# A nanobody against methionine sulfoxide reductase, side chain by side chain

We begin with a nanobody of 119 residues that has no reliably predicted way of sitting on its target, a peptide methionine sulfoxide reductase from Alphaproteobacteria. Every structure and every change in binding here comes from a computer's assessment of the interface, and none is measured.

Here is the target, possibly one domain of the protein: MQAFLDRFLALPAGYSEGQYGGRRYGVSVSSSADGRRRKLYAEELGGKDHVSLNLYFLASGKPLLKPCETPQARVIDFVMGFKPAP

And here is our starting binder: QLQLVESGGGLVQPGGSLRLSCEASGSTSGIVYTAWYRQAPGKQRELVAWINIVGNTDYADSVKGRFTISRDNAKNTVYLQMNSLRPEDTAIYYCAALTVSRGILYYHWGKGTPVTVSS

Backbone model:
Amino acid sequence: MQAFLDRFLALPAGYSEGQYGGRRYGVSVSSSADGRRRKLYAEELGGKDHVSLNLYFLASGKPLLKPCETPQARVIDFVMGFKPAP
Amino acid sequence: QLQLVESGGGLVQPGGSLRLSCEASGSTSGIVYTAWYRQAPGKQRELVAWINIVGNTDYADSVKGRFTISRDNAKNTVYLQMNSLRPEDTAIYYCAALTVSRGILYYHWGKGTPVTVSS
Repeated sequence: MQAFLDRFLALPAGYSEGQYGGRRYGVSVSSSADGRRRKLYAEELGGKDHVSLNLYFLASGKPLLKPCETPQARVIDFVMGFKPAP
Repeated sequence: QLQLVESGGGLVQPGGSLRLSCEASGSTSGIVYTAWYRQAPGKQRELVAWINIVGNTDYADSVKGRFTISRDNAKNTVYLQMNSLRPEDTAIYYCAALTVSRGILYYHWGKGTPVTVSS
């Protein structure tokens, strides 16, 4: 439905690589066993940038975004702009 | 509370142009991105274009080079300039915004503005 959720949930579990803003990133995605929590950690390859977030699905069905060091707007922008490598 | 109102839709001939407007009012400071979606009869609603708070944009492949999304922060308005319109662009166009409050993602939709591209 919303593009952020569609793109985030389409990222493959485990490690993958791609580009954001013309820079290369390694991205690790994991899910809890019940599927209610999904984690993303991304690290710029050859650079110092990183992105971390948790997405929870509340009992109401609403998604709750819990970034660690990265501001909420930046983690959403990363997921929206990340281009996975084939 | 955030409200989104679309305008600018109508009937246009193939090859023509329209500019859609999405005016945001209320609690606009929490917007992370604004997007245009469209829904043709019998089809699923699809993302057309989006613009984030810093001005980065992206487009569906079917509209690249023909549509341009832009924002006027002074007017709290996001535009979709649609050029070289084709009959397959016929749809109801919806403005949508994603906001985040205390970590919870909220999706906001306008009521839509119809666009018909026909001879």

Numbering runs sequentially along each chain, without an antibody scheme. We compare each candidate with the baseline, meaning the best design so far.

## The aromatic residues of CDR1 and CDR3

Take Tyr33Leu, in the binder's CDR1. With the starting pose uncertain, we cannot say what the tyrosine touches. Under this substitution, predicted affinity goes down. The candidate has no dependable pose either, so contacts offer no explanation.

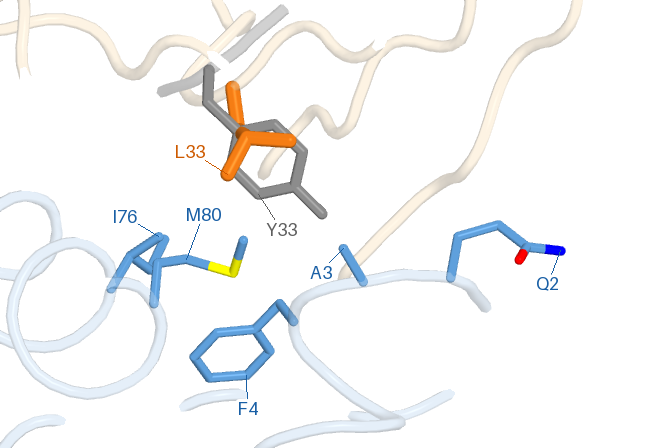
Tyr33Leu, with the old side chain gray, the new one orange, and target residues Gln2, Ala3, Phe4, Ile76 and Met80 blue. Only one of the repeated predictions is pictured each time, with dashes for its possible hydrogen bonds; the text follows the consensus of the predictions, so the two can differ.

Tyr106Lys puts a flexible, positive side chain in CDR3, replacing a ring whose partners are also unknown. It leaves the nanobody a weaker predicted binder. The placement remains unresolved, and we keep the starting design.

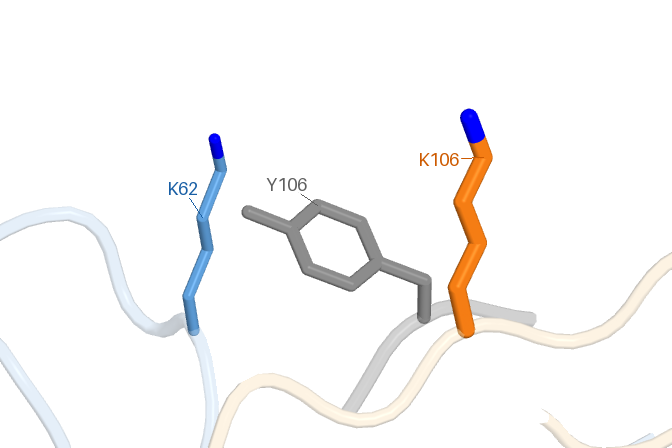
Tyr106Lys beside the target's Lys62.

Next door, Tyr107Thr trades another unplaced ring for a small side chain with a hydroxyl. At first look, this seems to help predicted binding. We now have a credible pose, with Thr107 resting against the target's Gln2. Perhaps the smaller residue lets the target's N-terminus come close. This candidate becomes the baseline.

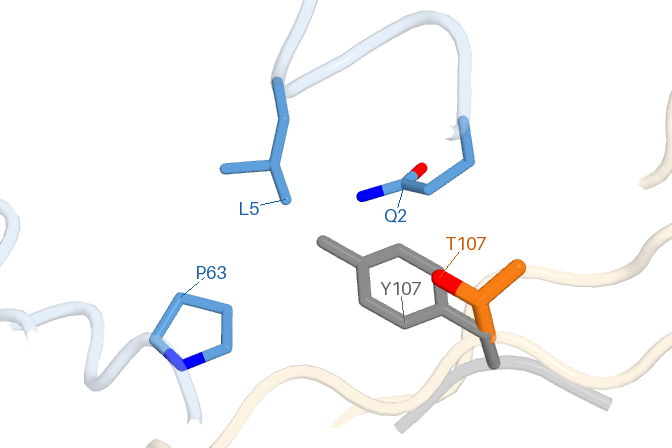
Tyr107Thr with target residues Gln2, Leu5 and Pro63.

Now consider Ile104Val and Thr107Val together. In the baseline, Ile104 lies against the target's Leu58 and Lys62, and Thr107 against Gln2. The double change badly hurts modelled binding, and the pose becomes uncertain. One substitution removes a carbon and the other swaps a hydroxyl for a methyl, but we cannot divide the blame.

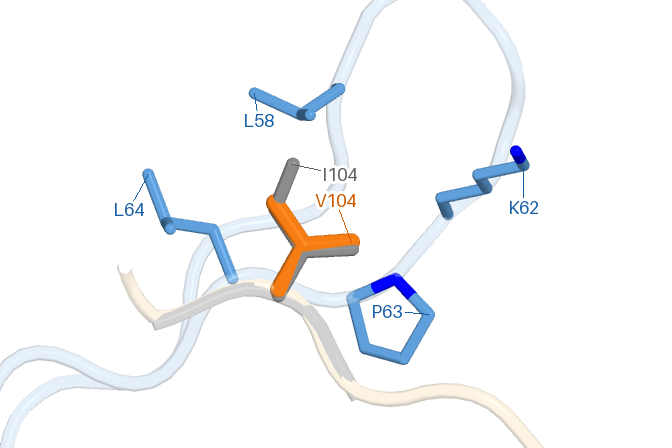
Ile104Val with target residues Leu58, Lys62, Pro63 and Leu64.

Tyr33Phe removes only a hydroxyl. The binder's Tyr33 hydrogen-bonds to the target's Gln2 and the backbone of Ala3 and Phe4, while packing against Phe4, Ile76 and Met80. Computed binding strength seems lower than for the baseline, and no clear pose emerges. Since phenylalanine keeps the ring, those hydrogen bonds probably help hold the binder in place.

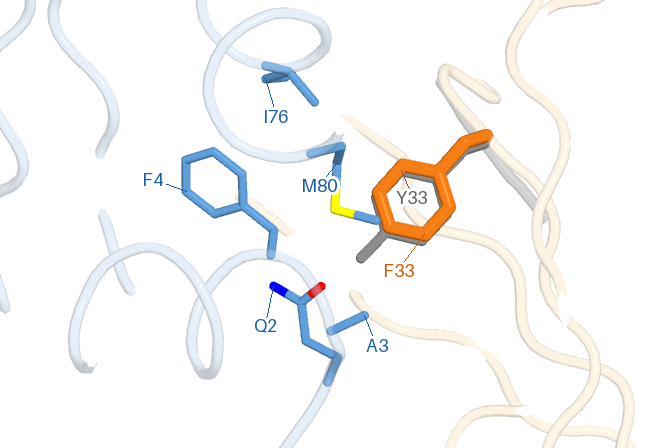
Tyr33Phe among target residues Gln2, Ala3, Phe4, Ile76 and Met80.

Ile104Thr puts a shorter, polar side chain where isoleucine meets the target's Leu58 and Lys62. If we apply it, binding is expected to fall sharply. We lose any trustworthy placement, possibly because leucine and the hydrocarbon stem of lysine favor a longer, nonpolar partner.

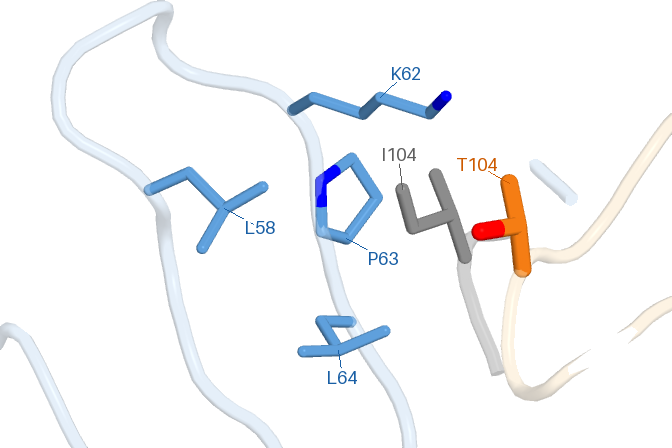
Ile104Thr near the target's Leu58, Lys62, Pro63 and Leu64.

## CDR2 and the surface around the target's Met80

In CDR2, the binder's Trp50 leans on Met80, a helical residue of the target. Under Trp50Tyr, predicted affinity goes up. Tyrosine keeps the Met80 contact, while elsewhere the binder's Val100 loses touch with the target's Gln72. Aromatic rings pair well with methionine, and the smaller ring may fit more comfortably, though these contacts alone don't explain the gain. We carry Tyr50 forward.

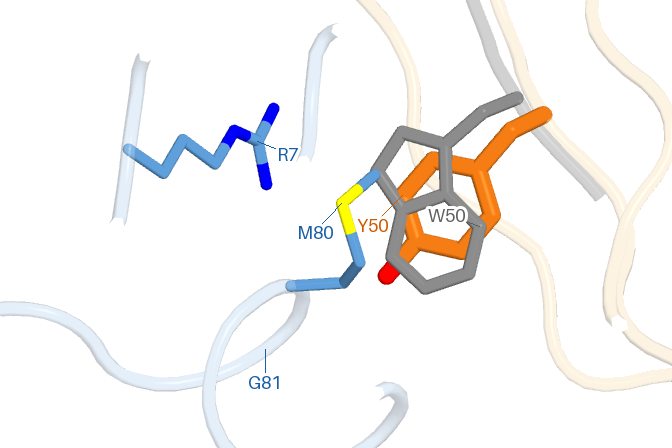
Trp50Tyr with target residues Arg7, Met80 and Gly81.

On this new baseline we meet Tyr33Leu again. Here the tyrosine bonds to the backbone of the target's Phe4 and nestles among Phe4, Ile76 and Met80. The substitution leaves a weaker binder in the prediction.

Leucine retains only Met80. Elsewhere, the binder's Asn56 gains a hydrogen bond to the target's Asp77 and Val100 regains Gln72, but Leu98 loses Ile76. Those gains apparently cannot replace a side chain that both covers a hydrophobic patch and reaches the backbone.

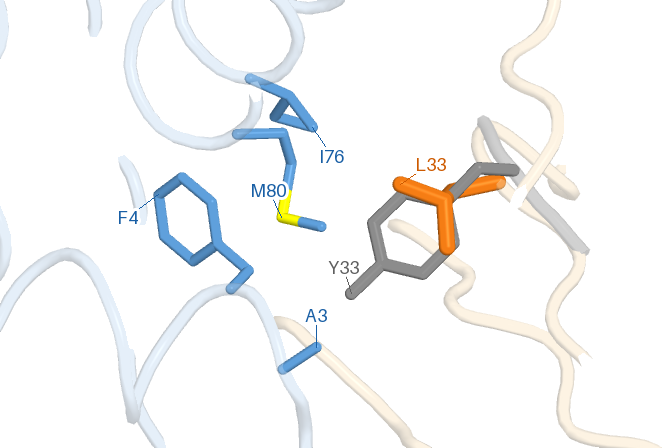
Tyr33Leu among the target's Ala3, Phe4, Ile76 and Met80.

Val54Lys adds a positive charge in CDR2, where valine has no consistent partner on the target. On a quick pass, it seems to help computed binding. Lysine makes no lasting contact either, so the cause is unclear. It might feel the target's acidic Asp77 from a distance, or simply suit an exposed site. Lys54 joins the baseline.

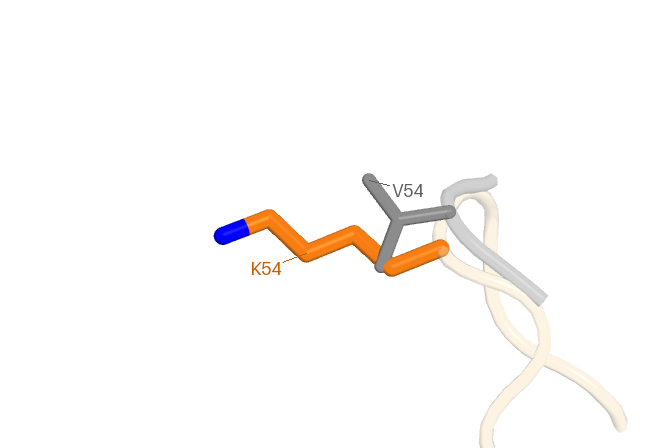
Val54Lys, with no target residue near enough to draw.

## The base of CDR3

The binder's Leu98 touches the target's Gln2 and Ile76, linking the N-terminal helix to a later one. Leu98Trp puts a double ring there. The change severely hurts predicted binding. No convincing pose remains, and a plausible reading is that tryptophan is too bulky for the space.

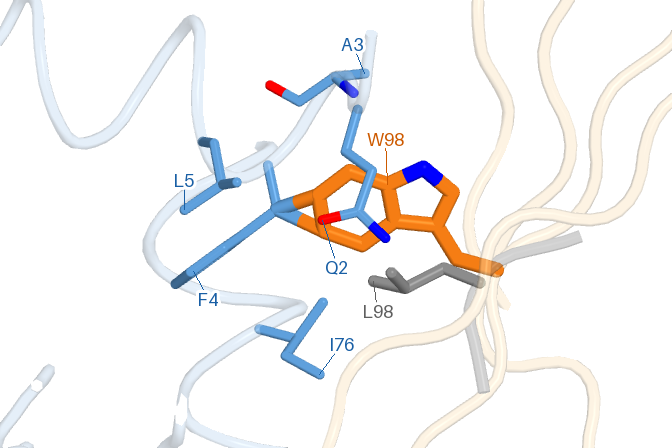
Leu98Trp with target residues Gln2, Ala3, Phe4, Leu5 and Ile76.

Leu98Ile offers the same target residues, Gln2 and Ile76, a side chain of unchanged size that branches nearer the backbone. Modelled binding strength seems far lower than for the baseline, and the pose is again uncertain. Bulk cannot explain this one, which suggests that shape matters too.

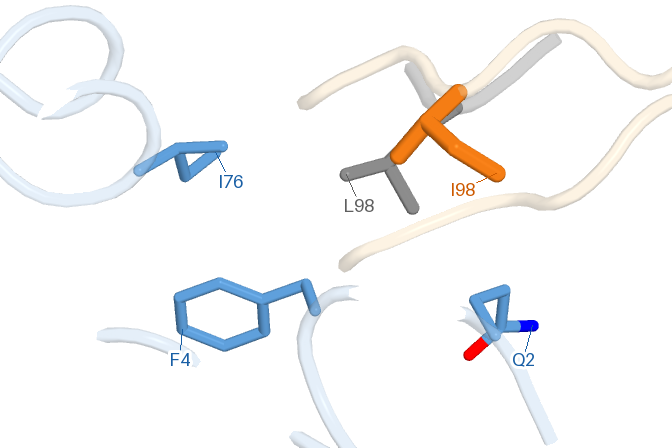
Leu98Ile beside the target's Gln2, Phe4 and Ile76.

Leu98Tyr brings a flat ring and a hydroxyl to that contact with Gln2 and Ile76. If we make this substitution, binding is predicted to drop steeply. This candidate also cannot be placed with confidence. Taken together, the replacements suggest a snug site suited to leucine's particular outline, and Leu98 stays.

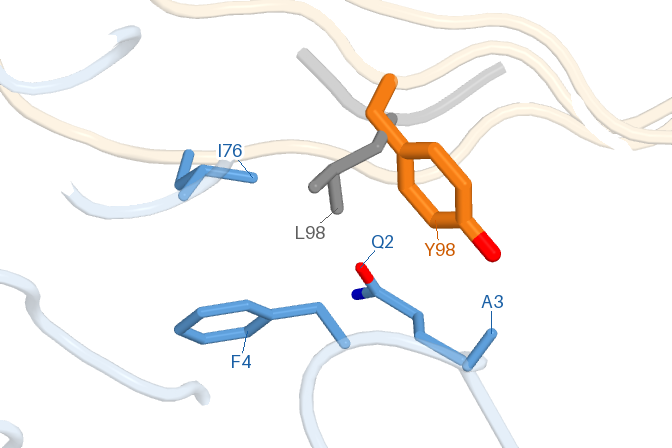
Leu98Tyr laid onto the baseline's pose, with target residues Gln2, Ala3, Phe4 and Ile76.

## CDR2 at the helices, CDR3 at the strands

In the current baseline, the binder's Tyr50 both packs against the target's Met80 and hydrogen-bonds to its backbone. Under Tyr50Leu, predicted affinity goes down a long way. Leucine still touches Met80, but its side chain cannot make the hydrogen bond. Hydrophobic contact alone appears insufficient here.

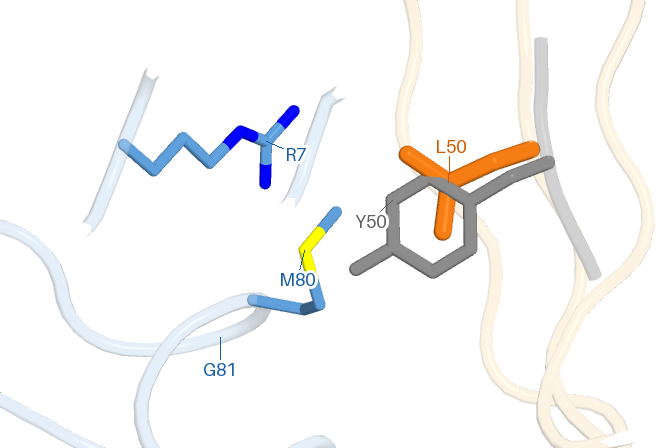
Tyr50Leu with target residues Arg7, Met80 and Gly81.

Over in CDR3, Ile104Pro replaces the side chain lying against the target's Leu58 and Lys62. It leaves the nanobody a much weaker predicted binder, without a settled pose. Proline restricts the backbone and may distort the loop. Like valine and threonine, it also lacks isoleucine's reach.

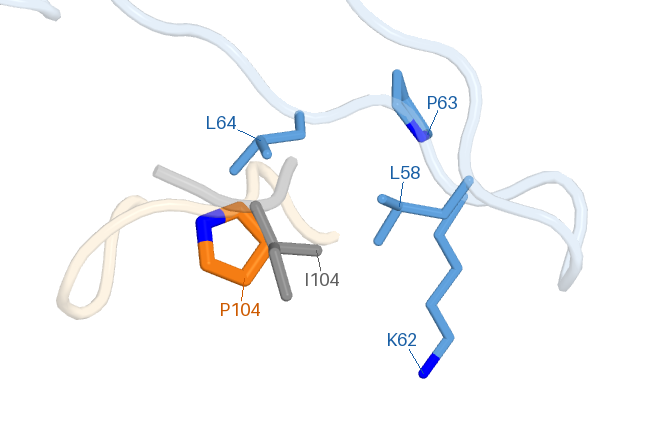
Ile104Pro laid onto the baseline's pose, near target residues Leu58, Lys62, Pro63 and Leu64.

Tyr50Trp restores the starting residue where tyrosine holds the target's Met80 by packing and a backbone bond. The change hurts computed binding. Tryptophan keeps only the packing, and the binder's Val32 and Leu98 lose the target's Ala73 and Gln2, respectively. This agrees with our earlier comparison, and hints that the larger ring shifts the neighboring loops.

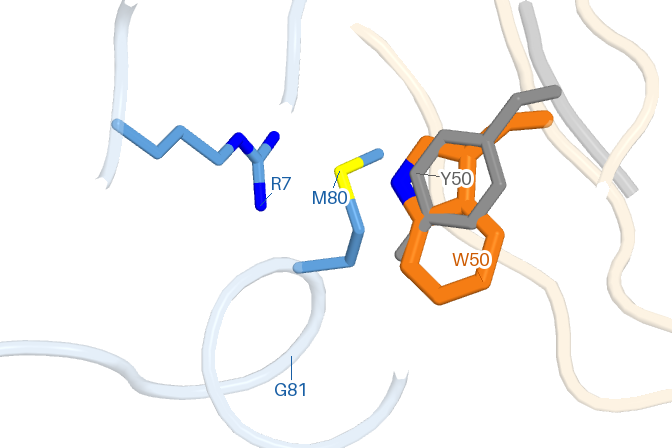
Tyr50Trp beside the target's Arg7, Met80 and Gly81.

Tyr106Gly removes the whole side chain from a CDR3 residue resting on the target's Lys62. The change is about neutral for predicted binding. Glycine has no persistent contact, and the binder's Ile104 shifts from the target's Leu58 to Leu64. The ring seems dispensable, so the earlier loss with lysine may reflect placing a positive charge near Lys62. The baseline keeps Tyr106.

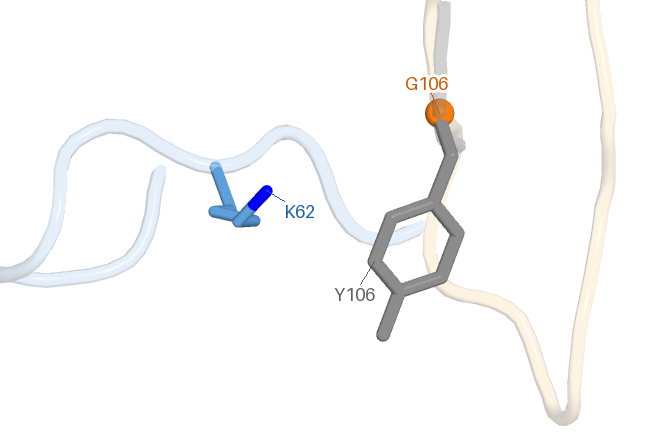
Tyr106Gly beside the target's Lys62.

Tyr50Gln puts a flexible amide in place of the ring and hydroxyl that engage the target's Met80. Predicted binding strength seems lower than for the baseline.

Glutamine keeps the backbone bond and adds a hydrogen bond to the target's Arg7, but gives up the packing. The binder's Lys54 gains a salt bridge with Asp77, while its Leu98 and Leu105 pick up Met80 and Ile76. Against that, its Val32 loses Ala73, and its Tyr33 and Tyr37 lose their bonds to the backbone of Phe4 and Ala3. Position 50 probably works best when one residue supplies both packing and hydrogen bonding.

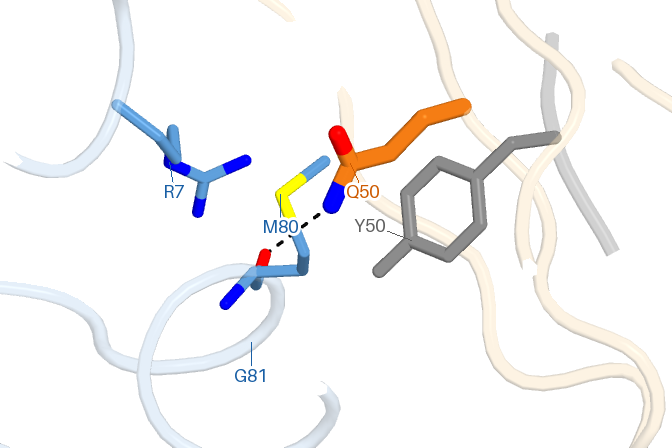
Tyr50Gln with target residues Arg7, Met80 and Gly81.

## The target's N-terminus and Asp77

The binder's Thr107 now touches the target's Gln2 and hydrogen-bonds to it. If we apply Thr107Leu, binding is expected to go down sharply. The candidate has no reliable pose. Leucine is larger and lacks a hydroxyl, and with tyrosine also ranking below threonine, this site seems to prefer something small and polar.

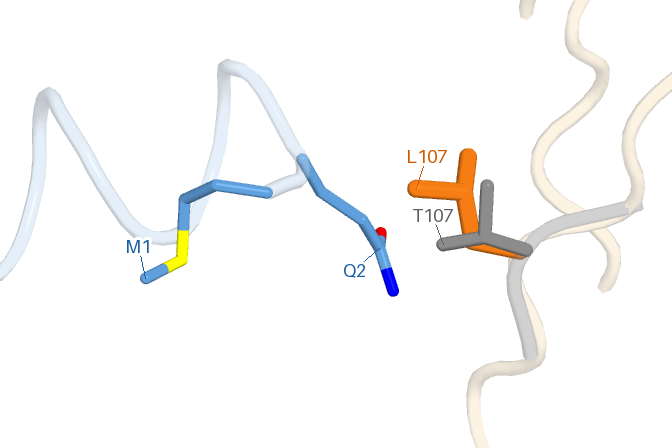
Thr107Leu laid onto the baseline's pose, with target residues Met1 and Gln2.

Asn52Thr and Thr107Ser come as a pair. In CDR2, Asn52 hydrogen-bonds to the target's Asp77, while Thr107 has its bond and packing with Gln2. Under these substitutions, predicted affinity goes up, and both enter the baseline.

Thr52 keeps the Asp77 bond and adds contact with Met80, and Ser107 bonds to the backbone of the target's Met1. The binder's Tyr33 gains Ala3, and its Tyr50 now both touches and hydrogen-bonds to Arg7. Meanwhile, its Asp58 loses a salt bridge with Lys83, its Leu98 leaves Gln2, and its Ile104 leaves Leu58. The compact side chains may let the binder settle differently against the helices, but we cannot credit either alone.

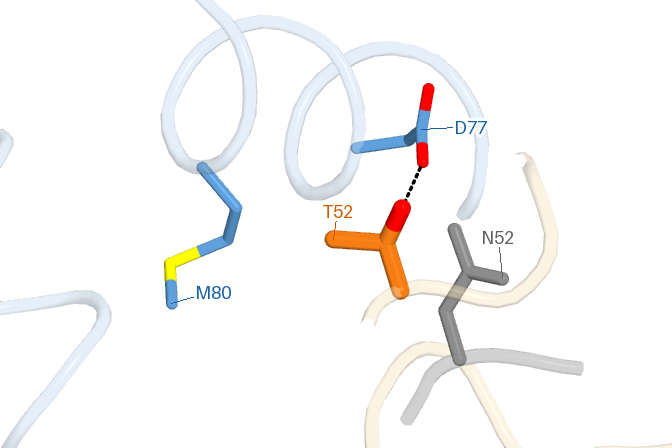
Asn52Thr with target residues Asp77 and Met80.

## The whole interface

That candidate is the best of the series, with far better predicted binding than the start and a confidently modelled interface. Relative to the start, it carries Trp50Tyr, Asn52Thr, Val54Lys and Tyr107Ser.

Here is its sequence: QLQLVESGGGLVQPGGSLRLSCEASGSTSGIVYTAWYRQAPGKQRELVAYITIKGNTDYADSVKGRFTISRDNAKNTVYLQMNSLRPEDTAIYYCAALTVSRGILYSHWGKGTPVTVSS

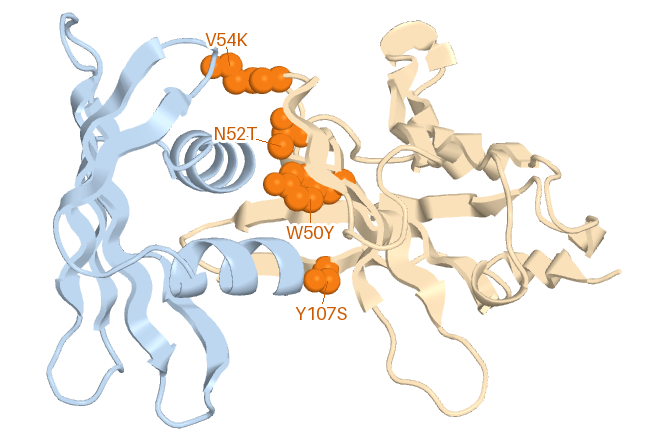
The final complex, with the target pale blue, the binder pale orange, and side chains that differ from the start as orange spheres.

So what does this target want? The predictions favor covering its hydrophobic Phe4, Ile76 and Met80 while hydrogen-bonding to the nearby backbone. Tyrosines at binder positions 33 and 50 do both jobs. At 98, against the target's Met1 and Ile76, leucine is strongly preferred over every alternative tried.

Around that center, the favored design has small hydroxyl-bearing residues at 52 and 107, reaching the target's Asp77 and N-terminus. Its Lys54 ends up against Asp77, although close to the like charge of Arg74. Isoleucine is favored at 104, even though it is not among the main final contacts, whereas 106 can do without its ring.

Other modelled contacts go untested by substitution. The binder's Val32, Leu47, Val100 and Leu105 extend the nonpolar surface, its Asp58 forms a salt bridge with Arg7, and its Tyr37 and Gly103 bond to the backbone of Ala3 and Leu65.

As for what to avoid, the predictions disfavor dropping the hydroxyl at 33, giving up either ring or hydroxyl at 50, adding bulk or moving the branch at 98, threonine or proline at 104, lysine at 106, and a large side chain at 107.